# Fitting a minibinder to a GST N-terminal domain-containing protein

The surface this binder covers is mostly helical, with aromatic and aliphatic side chains beside a pair of glutamates and a short loop. It belongs to a GST N-terminal domain-containing protein from Comamonadaceae, which the 78-residue minibinder meets mainly through its third and fourth helices.

Target sequence: MIQLHHYPSTASMAPHILLEELGEPFELVLVDRMRDQQKSPDFLRLNPNGLIPVLIDGDLVLYETAAICLHLCDTRPQAGLAPALGTHERAHFYKWMAWLTNTLQATLIV

Starting binder: SEEEFKRELRRRVDEVLSSKLSKEELDEKAKEIAKVAKNLSPEVVASIMQDVFKKHEAADPMYQIRFALKLVLNYAQQ

Here is the predicted structure of the unmutated complex.
């Protein structure tokens, strides 16, 4: 079972929506920022930066929003979301995923 | 013309963000809008997206990001 450590209206929105788009079974694990749970020893073992989101995919513990989104697209190739490696289409895919997670989402998150 | 495509892209994005479309309707609109966006440079598309999304920042952010994700996924694959 994939787990996404998240909090509403944060950077976790993009990977959350991507999991839904993929039709992937997943569980949301609330990291209550109002109680500073992102600073807890348990959470810092998942991401020493104390930031959400964090993806748990089997033995993989992965943070960085853009990396999570790329991982999900690449490991579910039947969804057809990621263009083939080494193509110009793939380069544009990197650009737009990075823009979505680093630029647009940041503009919308206060 | 480039200006005509800019106005059309802006209008279509604004219309989606002013609505409450279902996930399926967003899929359709994202595909349609991606076709318009292919007539414009990536820099112009990104600029227009940021402007219009900022204008609607009081709306549901999950709805906004869902639309944006569907759009970039369709645009990157075309």
């Amino acid at each position: 079972m994939i787990q996404l450590h998240h909090y509403p209206s944060t950077a976790s929105m993009a990977p959350h929506i991507l999991l839904e788009e993929l039709g992937e079974p997943f569980e949301l694990v609330l990291v209550d920022r109002m109680r500073d749970q992102q600073k807890s020893p348990d959470f810092l073992r998942l991401n020493p930066n104390g930031l959400i989101p964090v993806l748990i995919d089997g033995d993989l513990v992965l943070y960085e929003t853009a990396a999570i989104c790329l991982h999900l697209c690449d490991t579910r190739p039947q969804a057809g979301l990621a263009p083939a490696l080494g193509t110009h289409e793939r380069a544009h895919f990197y650009k737009w995923m990075a823009w979505l997670t680093n630029t647009l989402q940041a503009t919308l998150i206060v | 013309s480039e200006e005509e495509f800019k106005r059309e892209l802006r209008r279509r994005v604004d219309e989606v963000l002013s609505s409450k479309l279902s996930k399926e309707e967003l899929d359709e609109k994202a595909k349609e809008i991606a076709k318009v966006a292919k007539n414009l440079s990536p820099e112009v598309v990104a600029s227009i997206m940021q402007d219009v999304f900022k204008k609607h920042e009081a709306a549901d952010p999950m709805y906004q990001i869902r639309f944006a994700l569907k759009l970039v996924l369709n645009y990157a694959q075309q």

All structures and effects on binding described here are computed, and none has been tested experimentally.

## Glu57 to Ala

The binder's Glu57 lies in a loop, without a lasting target contact. Does alanine make a difference? Predicted affinity is essentially unchanged, so the starting design stays. Ala57 only grazes the target's Leu108, suggesting a peripheral position.

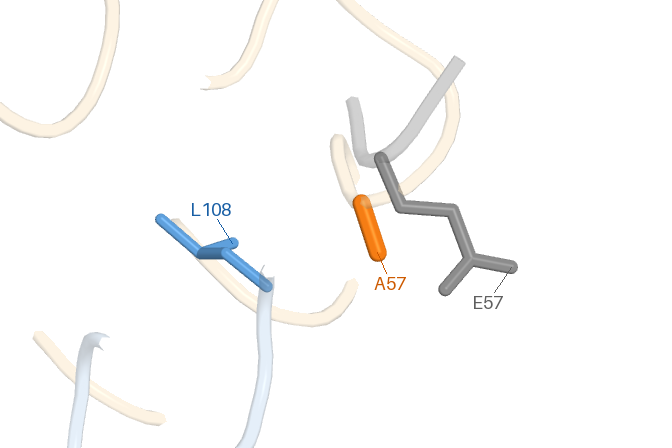
Glu57 to Ala beside target Leu108, with the old side chain gray, the new one orange and the target blue. These views use one predicted model apiece and draw its polar contacts as dashes; the text goes by what most predictions agree on, which may be fewer bonds.

## Lys23 to His, Pro61 to Ile, Met62 to Ile

In helix 2, Lys23 brushes target Glu20. In helix 4, Pro61 and Met62 share target Met13, and Met62 also reaches His16 and Ile17. What do histidine and two isoleucines do here?

The mutant scores below the start. His23 makes no steady contact, Ile61 adds target Leu108 and Ile109, and Ile62 keeps only Met13. Losing methionine's reach may contribute.

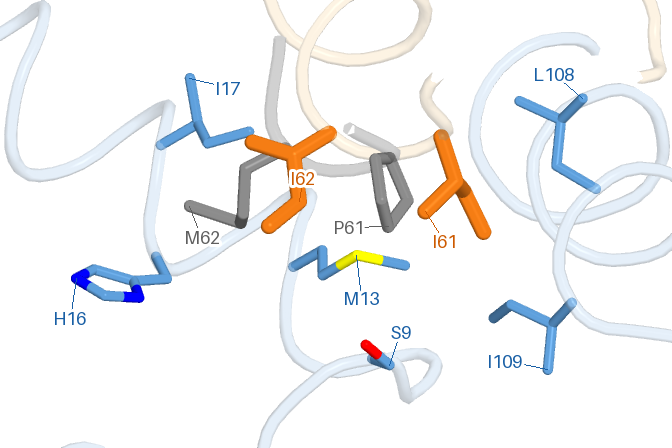
Pro61 to Ile and Met62 to Ile, with target Met13, His16, Ile17, Leu108 and Ile109.

## Met62 to Pro

What if Met62 alone, lying against target Met13, His16 and Ile17, becomes proline? Predicted affinity falls sharply, and the binder cannot be placed reliably. Proline probably cannot span that patch and may distort the helix.

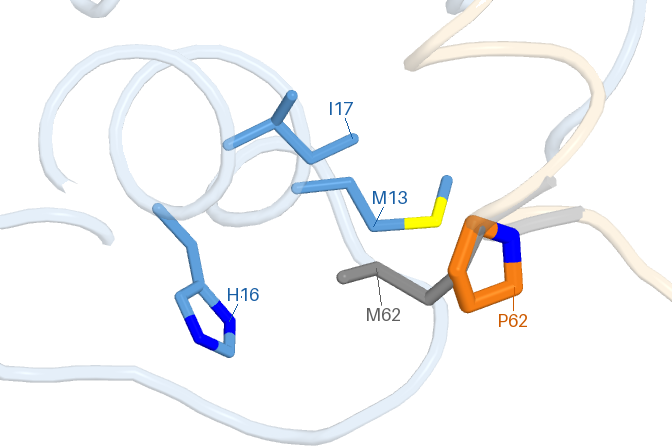
Met62 to Pro, overlaid on the earlier design's pose, with target Met13, His16 and Ile17.

## Gln64 to Gly, Leu73 to Ile, Ala76 to Ser

Along helix 4, Gln64 meets target Leu108, Leu73 meets Leu81, and Ala76 meets Phe93. How do glycine, isoleucine and serine compare?

Predicted affinity rises, and all three are carried forward in the best design so far. Gly64 leaves the interface, Ile73 keeps target Leu81, and Ser76 adds target Pro83. The binder's Pro61 now reaches target Leu108, perhaps using the vacated space, but no single mutation can take the credit.

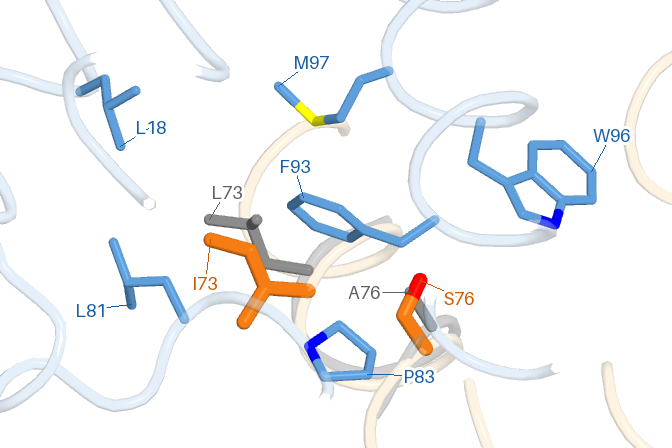
Ala76 to Ser and Leu73 to Ile, with target Leu81, Pro83 and Phe93.

## Gln50 to Thr, Glu57 to Ala, Gly64 to Lys

Gln50, in helix 3, hydrogen-bonds to target Trp99 and rests against Thr103. Glu57 skims target Thr107 and Leu108, while Gly64 has no steady partner. What follows from changing all three?

The combination is predicted to be harmful. Thr50 loses the hydrogen bond, probably for lack of length, Ala57 has no steady contact, and Lys64 leans on target Leu108.

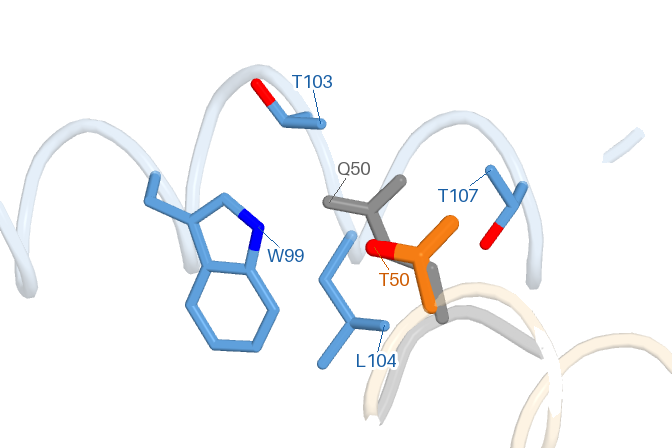
Gln50 to Thr, with target Trp99, Thr103, Leu104 and Thr107.

## Phe53 to Gln

Phe53, also in helix 3, covers the target's Leu104 and Leu108. How does glutamine fare there? It scores below the best design so far. Gln53 touches both leucines, but a polar amide presumably suits them less than an aromatic ring.

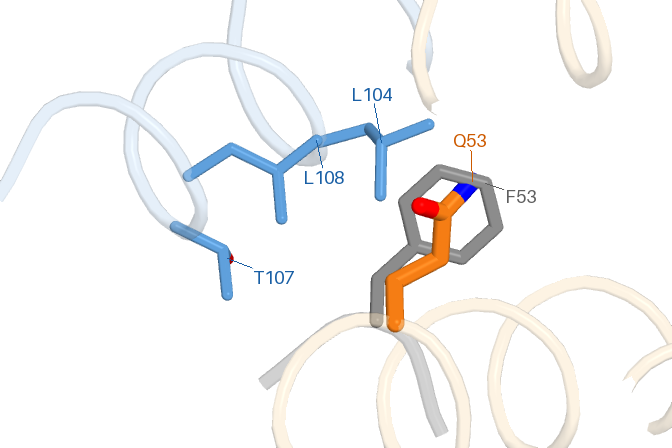
Phe53 to Gln, with target Leu104, Thr107 and Leu108.

## Pro42 to Ile, Met62 to Ala, Ser76 to Ala

Pro42 in helix 3 touches target Trp96, Met62 spans target Met13, His16 and Ile17, and Ser76 meets target Pro83 and Phe93. What happens with isoleucine and two alanines?

Predicted affinity falls steeply. Ile42 adds target Lys95 and Ala76 keeps serine's partners, but Ala62 hardly reaches the target, making it the likeliest cause.

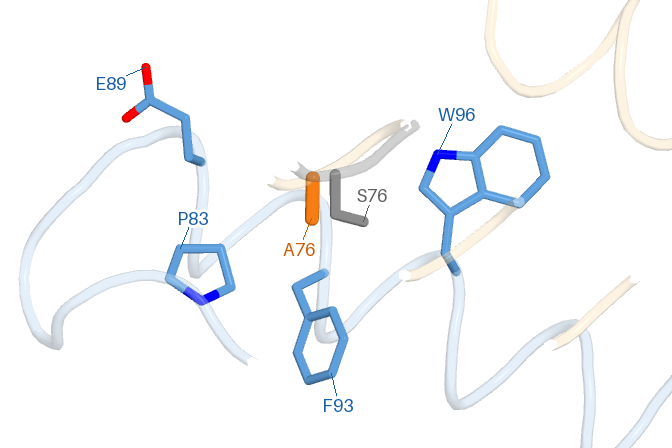
Ser76 to Ala, with target Pro83, Glu89, Phe93 and Trp96.

## Ile73 to Trp

Ile73 sits against Leu81 in the target's loop. What does tryptophan do here? It is predicted to be very harmful, and no dependable binding arrangement emerges. The ring is probably too bulky for a site that accepts leucine or isoleucine.

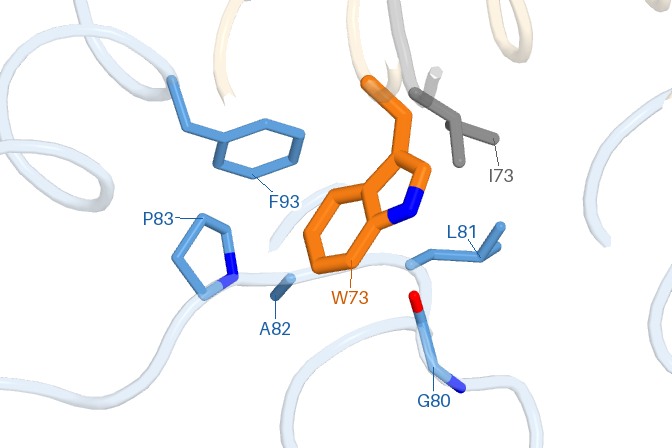
Ile73 to Trp, with target Gly80, Leu81, Ala82, Pro83 and Phe93.

## Asp27 to Met, Ala46 to Gly, Arg66 to Gln

Asp27 in helix 2 lies near the target's similarly charged Glu21. Ala46 in helix 3 nestles against target Trp96 and Trp99, while Arg66 in helix 4 touches target Ile17 and forms a salt bridge with Glu20. How do these mutations add up?

The mutant scores far below the best design so far. Met27 removes the like-charge pairing, but Gly46 gives up most of alanine's packing and Gln66 loses the salt bridge, apparently outweighing any relief.

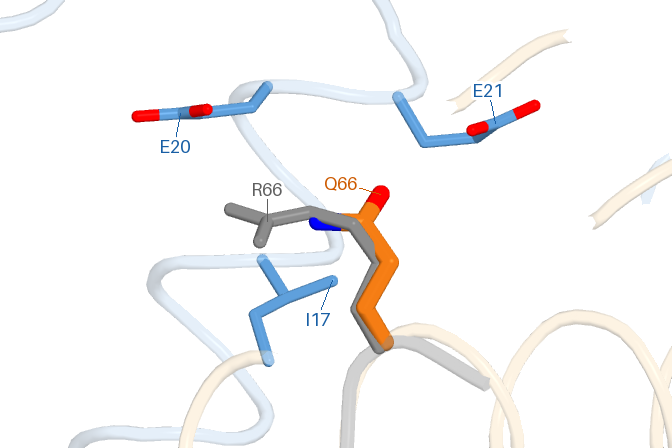
Arg66 to Gln, with target Ile17, Glu20 and Glu21.

## Ile65 to Val

From helix 4, Ile65 contacts the target's Met13, Ala14, Ile17, Leu104, Gln105 and Leu108. Does trimming it to valine matter? The mutation is predicted to be harmless but brings no gain and is not kept. Val65 lets go of both leucines, and the remaining contacts seem sufficient.

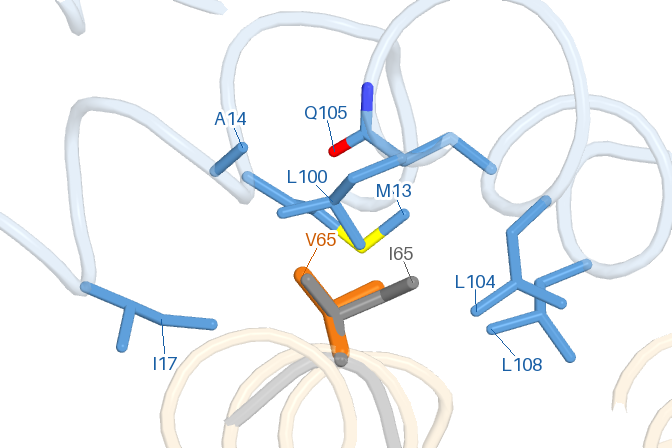
Ile65 to Val, with target Met13, Ala14, Ile17, Leu104, Gln105 and Leu108.

## Leu71 to Phe

Leu71, in helix 4, has no steady contact with the target. What comes of making it phenylalanine? Predicted affinity rises, and this becomes the best design so far.

Phe71 also stays off the target, so direct contacts do not explain the gain. Its neighbor Val72 picks up target Met97 and Trp99, which may reflect a small shift of the helix.

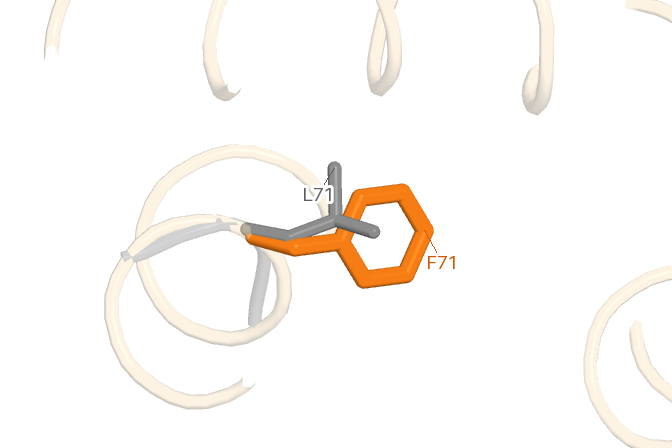
Leu71 to Phe, with no target residue near enough to draw.

## Ile65 to Ala

Ile65 now touches target Met13, Ala14, Ile17, Leu100, Gln105 and Leu108. How does alanine compare? It scores below the best design so far. Ala65 retains only Met13, so it probably underfills a space that valine could still occupy adequately.

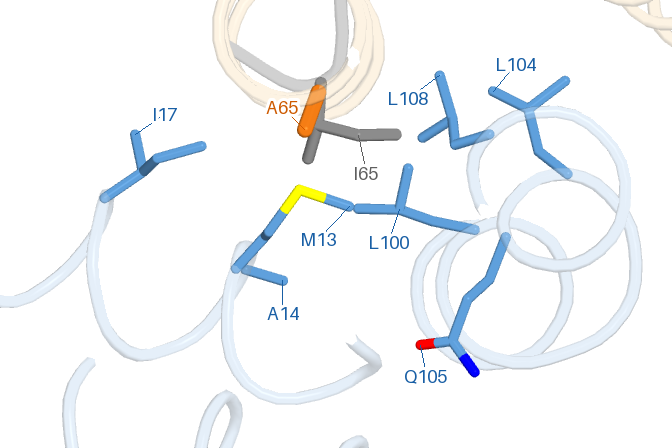
Ile65 to Ala, with target Met13, Ala14, Ile17, Leu100, Gln105 and Leu108.

## Gly64 to Lys

Gly64 has no regular partner on the target. What does lysine do on its own? Predicted affinity falls a long way, although Lys64 reaches target Leu108. Glutamine also touched that leucine, and the design improved when it was among the residues replaced, so a long polar side chain may fit poorly here.

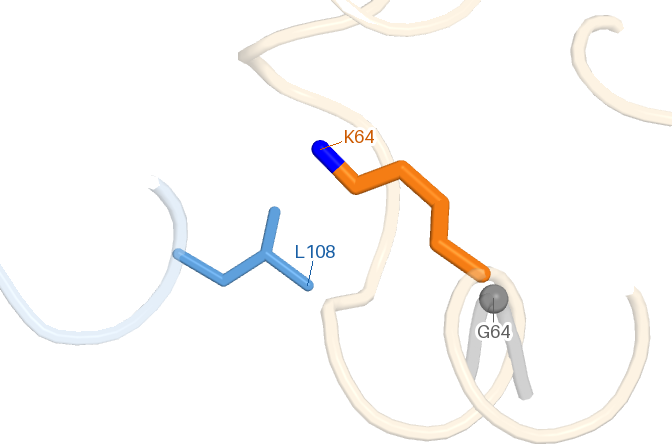
Gly64 to Lys, with target Leu108.

## Glu57 to Ala, Ile65 to Ala, Ile73 to Leu

Glu57 brushes target Thr107 and Leu108, Ile65 bridges the target helices bearing Met13 and Leu108, and Ile73 meets target Leu81. What is the effect of mutating them together?

It is predicted to be harmful. Ala57 grazes target Val110, Leu73 keeps Leu81, and Ala65 again holds only Met13. Since Ala65 scored lower by itself, it could account for the result.

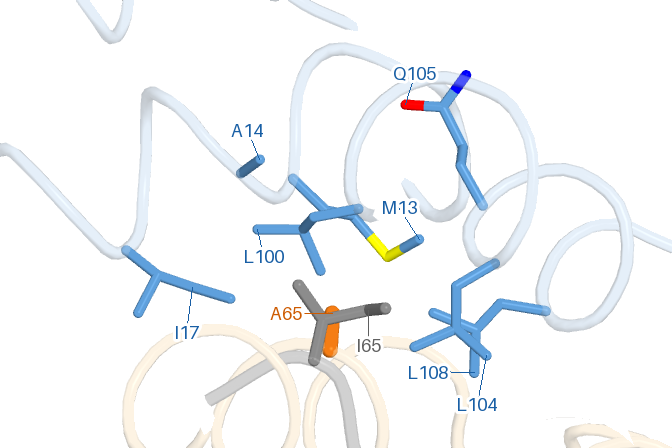
Ile65 to Ala, with target residues including Met13, Ile17 and Leu108.

## Ser47 to Glu, Gln50 to Thr, Ser76 to Ala

Ser47 in helix 3 stays clear of the target, Gln50 hydrogen-bonds to target Trp99, and Ser76 touches target Phe93. Where does this mutant land?

It scores far below the best design so far. Glu47 finds no partner and Ala76 keeps Phe93, while Thr50 again loses the hydrogen bond. That loss is a plausible cause, though never tested alone.

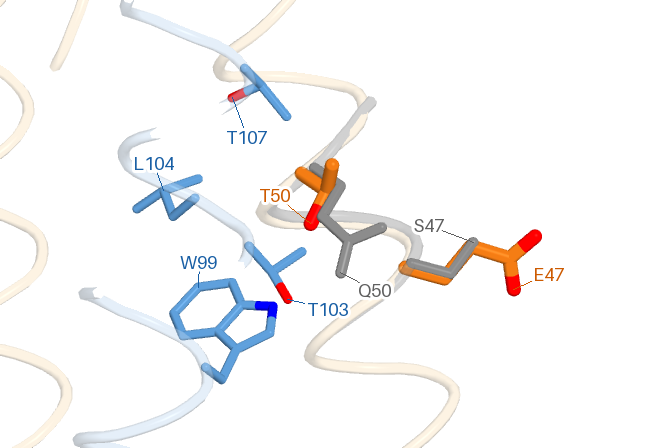
Gln50 to Thr and Ser47 to Glu, with target Trp99, Thr103, Leu104 and Thr107.

## Lys23 to Leu, Arg66 to Tyr, Tyr75 to Trp

Lys23 skims target Glu20, Arg66 pairs with that glutamate, and Tyr75 in helix 4 lies against target Trp96. How does a more hydrophobic set behave?

Predicted affinity falls greatly. Leu23 has no steady contact, Trp75 keeps Trp96, and Tyr66 retains target Ile17 without the salt bridge. Removing positive charge near the target's glutamates may be responsible.

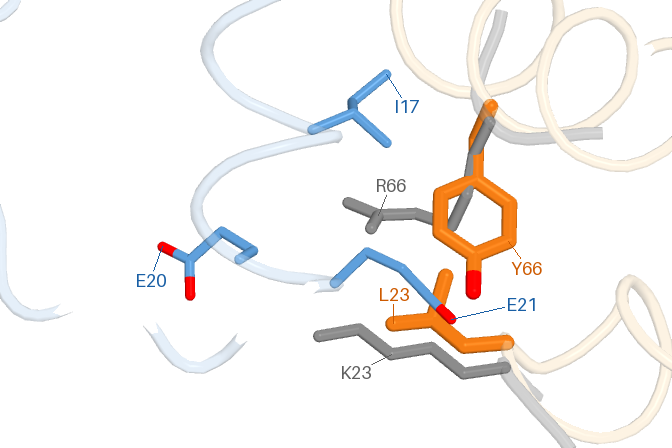
Arg66 to Tyr and Lys23 to Leu, with target Ile17, Glu20 and Glu21.

## Ala46 to Ser, Phe53 to Val, Arg66 to Pro

Ala46 meets target Trp96 and Trp99, Phe53 covers target Leu104 and Leu108, and Arg66 engages target Ile17 and Glu20. What do serine, valine and proline bring?

Together they are predicted to be very harmful. Ser46 makes only glancing contacts, Val53 meets target Trp99, Leu104 and Thr107, and the binder's Gln50 loses its hydrogen bond. Pro66 forfeits the salt bridge and may also bend helix 4.

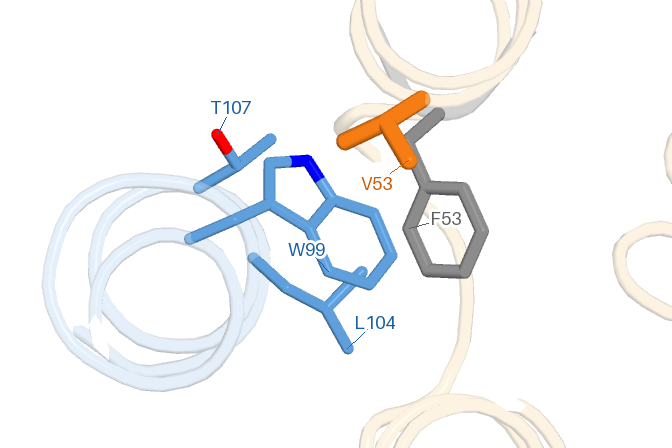
Phe53 to Val, with the old binder overlaid on the new pose beside target Trp99, Leu104 and Thr107.

## The resulting design and what the target favors

The best design overall carries Gln64 to Gly, Leu71 to Phe, Leu73 to Ile and Ala76 to Ser. Its predicted affinity is far above the start's, and its interface is modeled with confidence.

Final binder: SEEEFKRELRRRVDEVLSSKLSKEELDEKAKEIAKVAKNLSPEVVASIMQDVFKKHEAADPMYGIRFALKFVINYSQQ

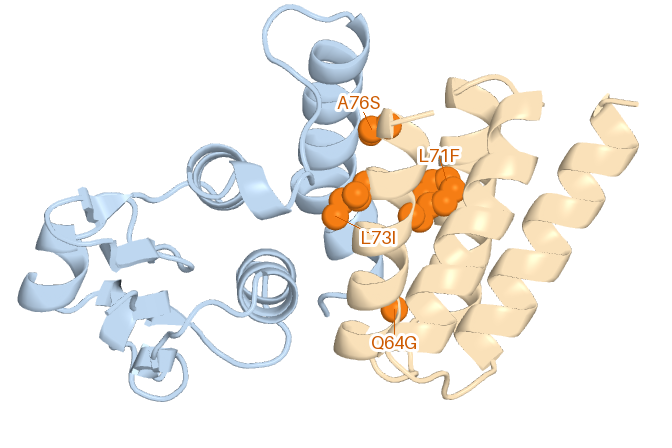
The final complex, with the target pale blue, the binder pale orange and side chains that differ from the start as orange spheres.

The predictions favor a hydrophobic face on the binder's helix 4, with methionine at 62 and isoleucine or valine at 65 against target Met13 and Ile17, and a medium-sized aliphatic residue at 73 against target Leu81. Binder Leu69 and Val72 complete this face but were never varied. On helix 3, the predictions prefer phenylalanine at 53 over the target's leucines.

Evidence from combined mutations is less direct, but points to alanine at 46, glutamine at 50 to hydrogen-bond with target Trp99, and arginine at 66 to pair with target Glu20. The binder's Gly64 and Phe71 are favored even without steady target contacts. The models argue against proline at 62, lysine at 64, alanine at 65, tryptophan at 73 and glutamine at 53.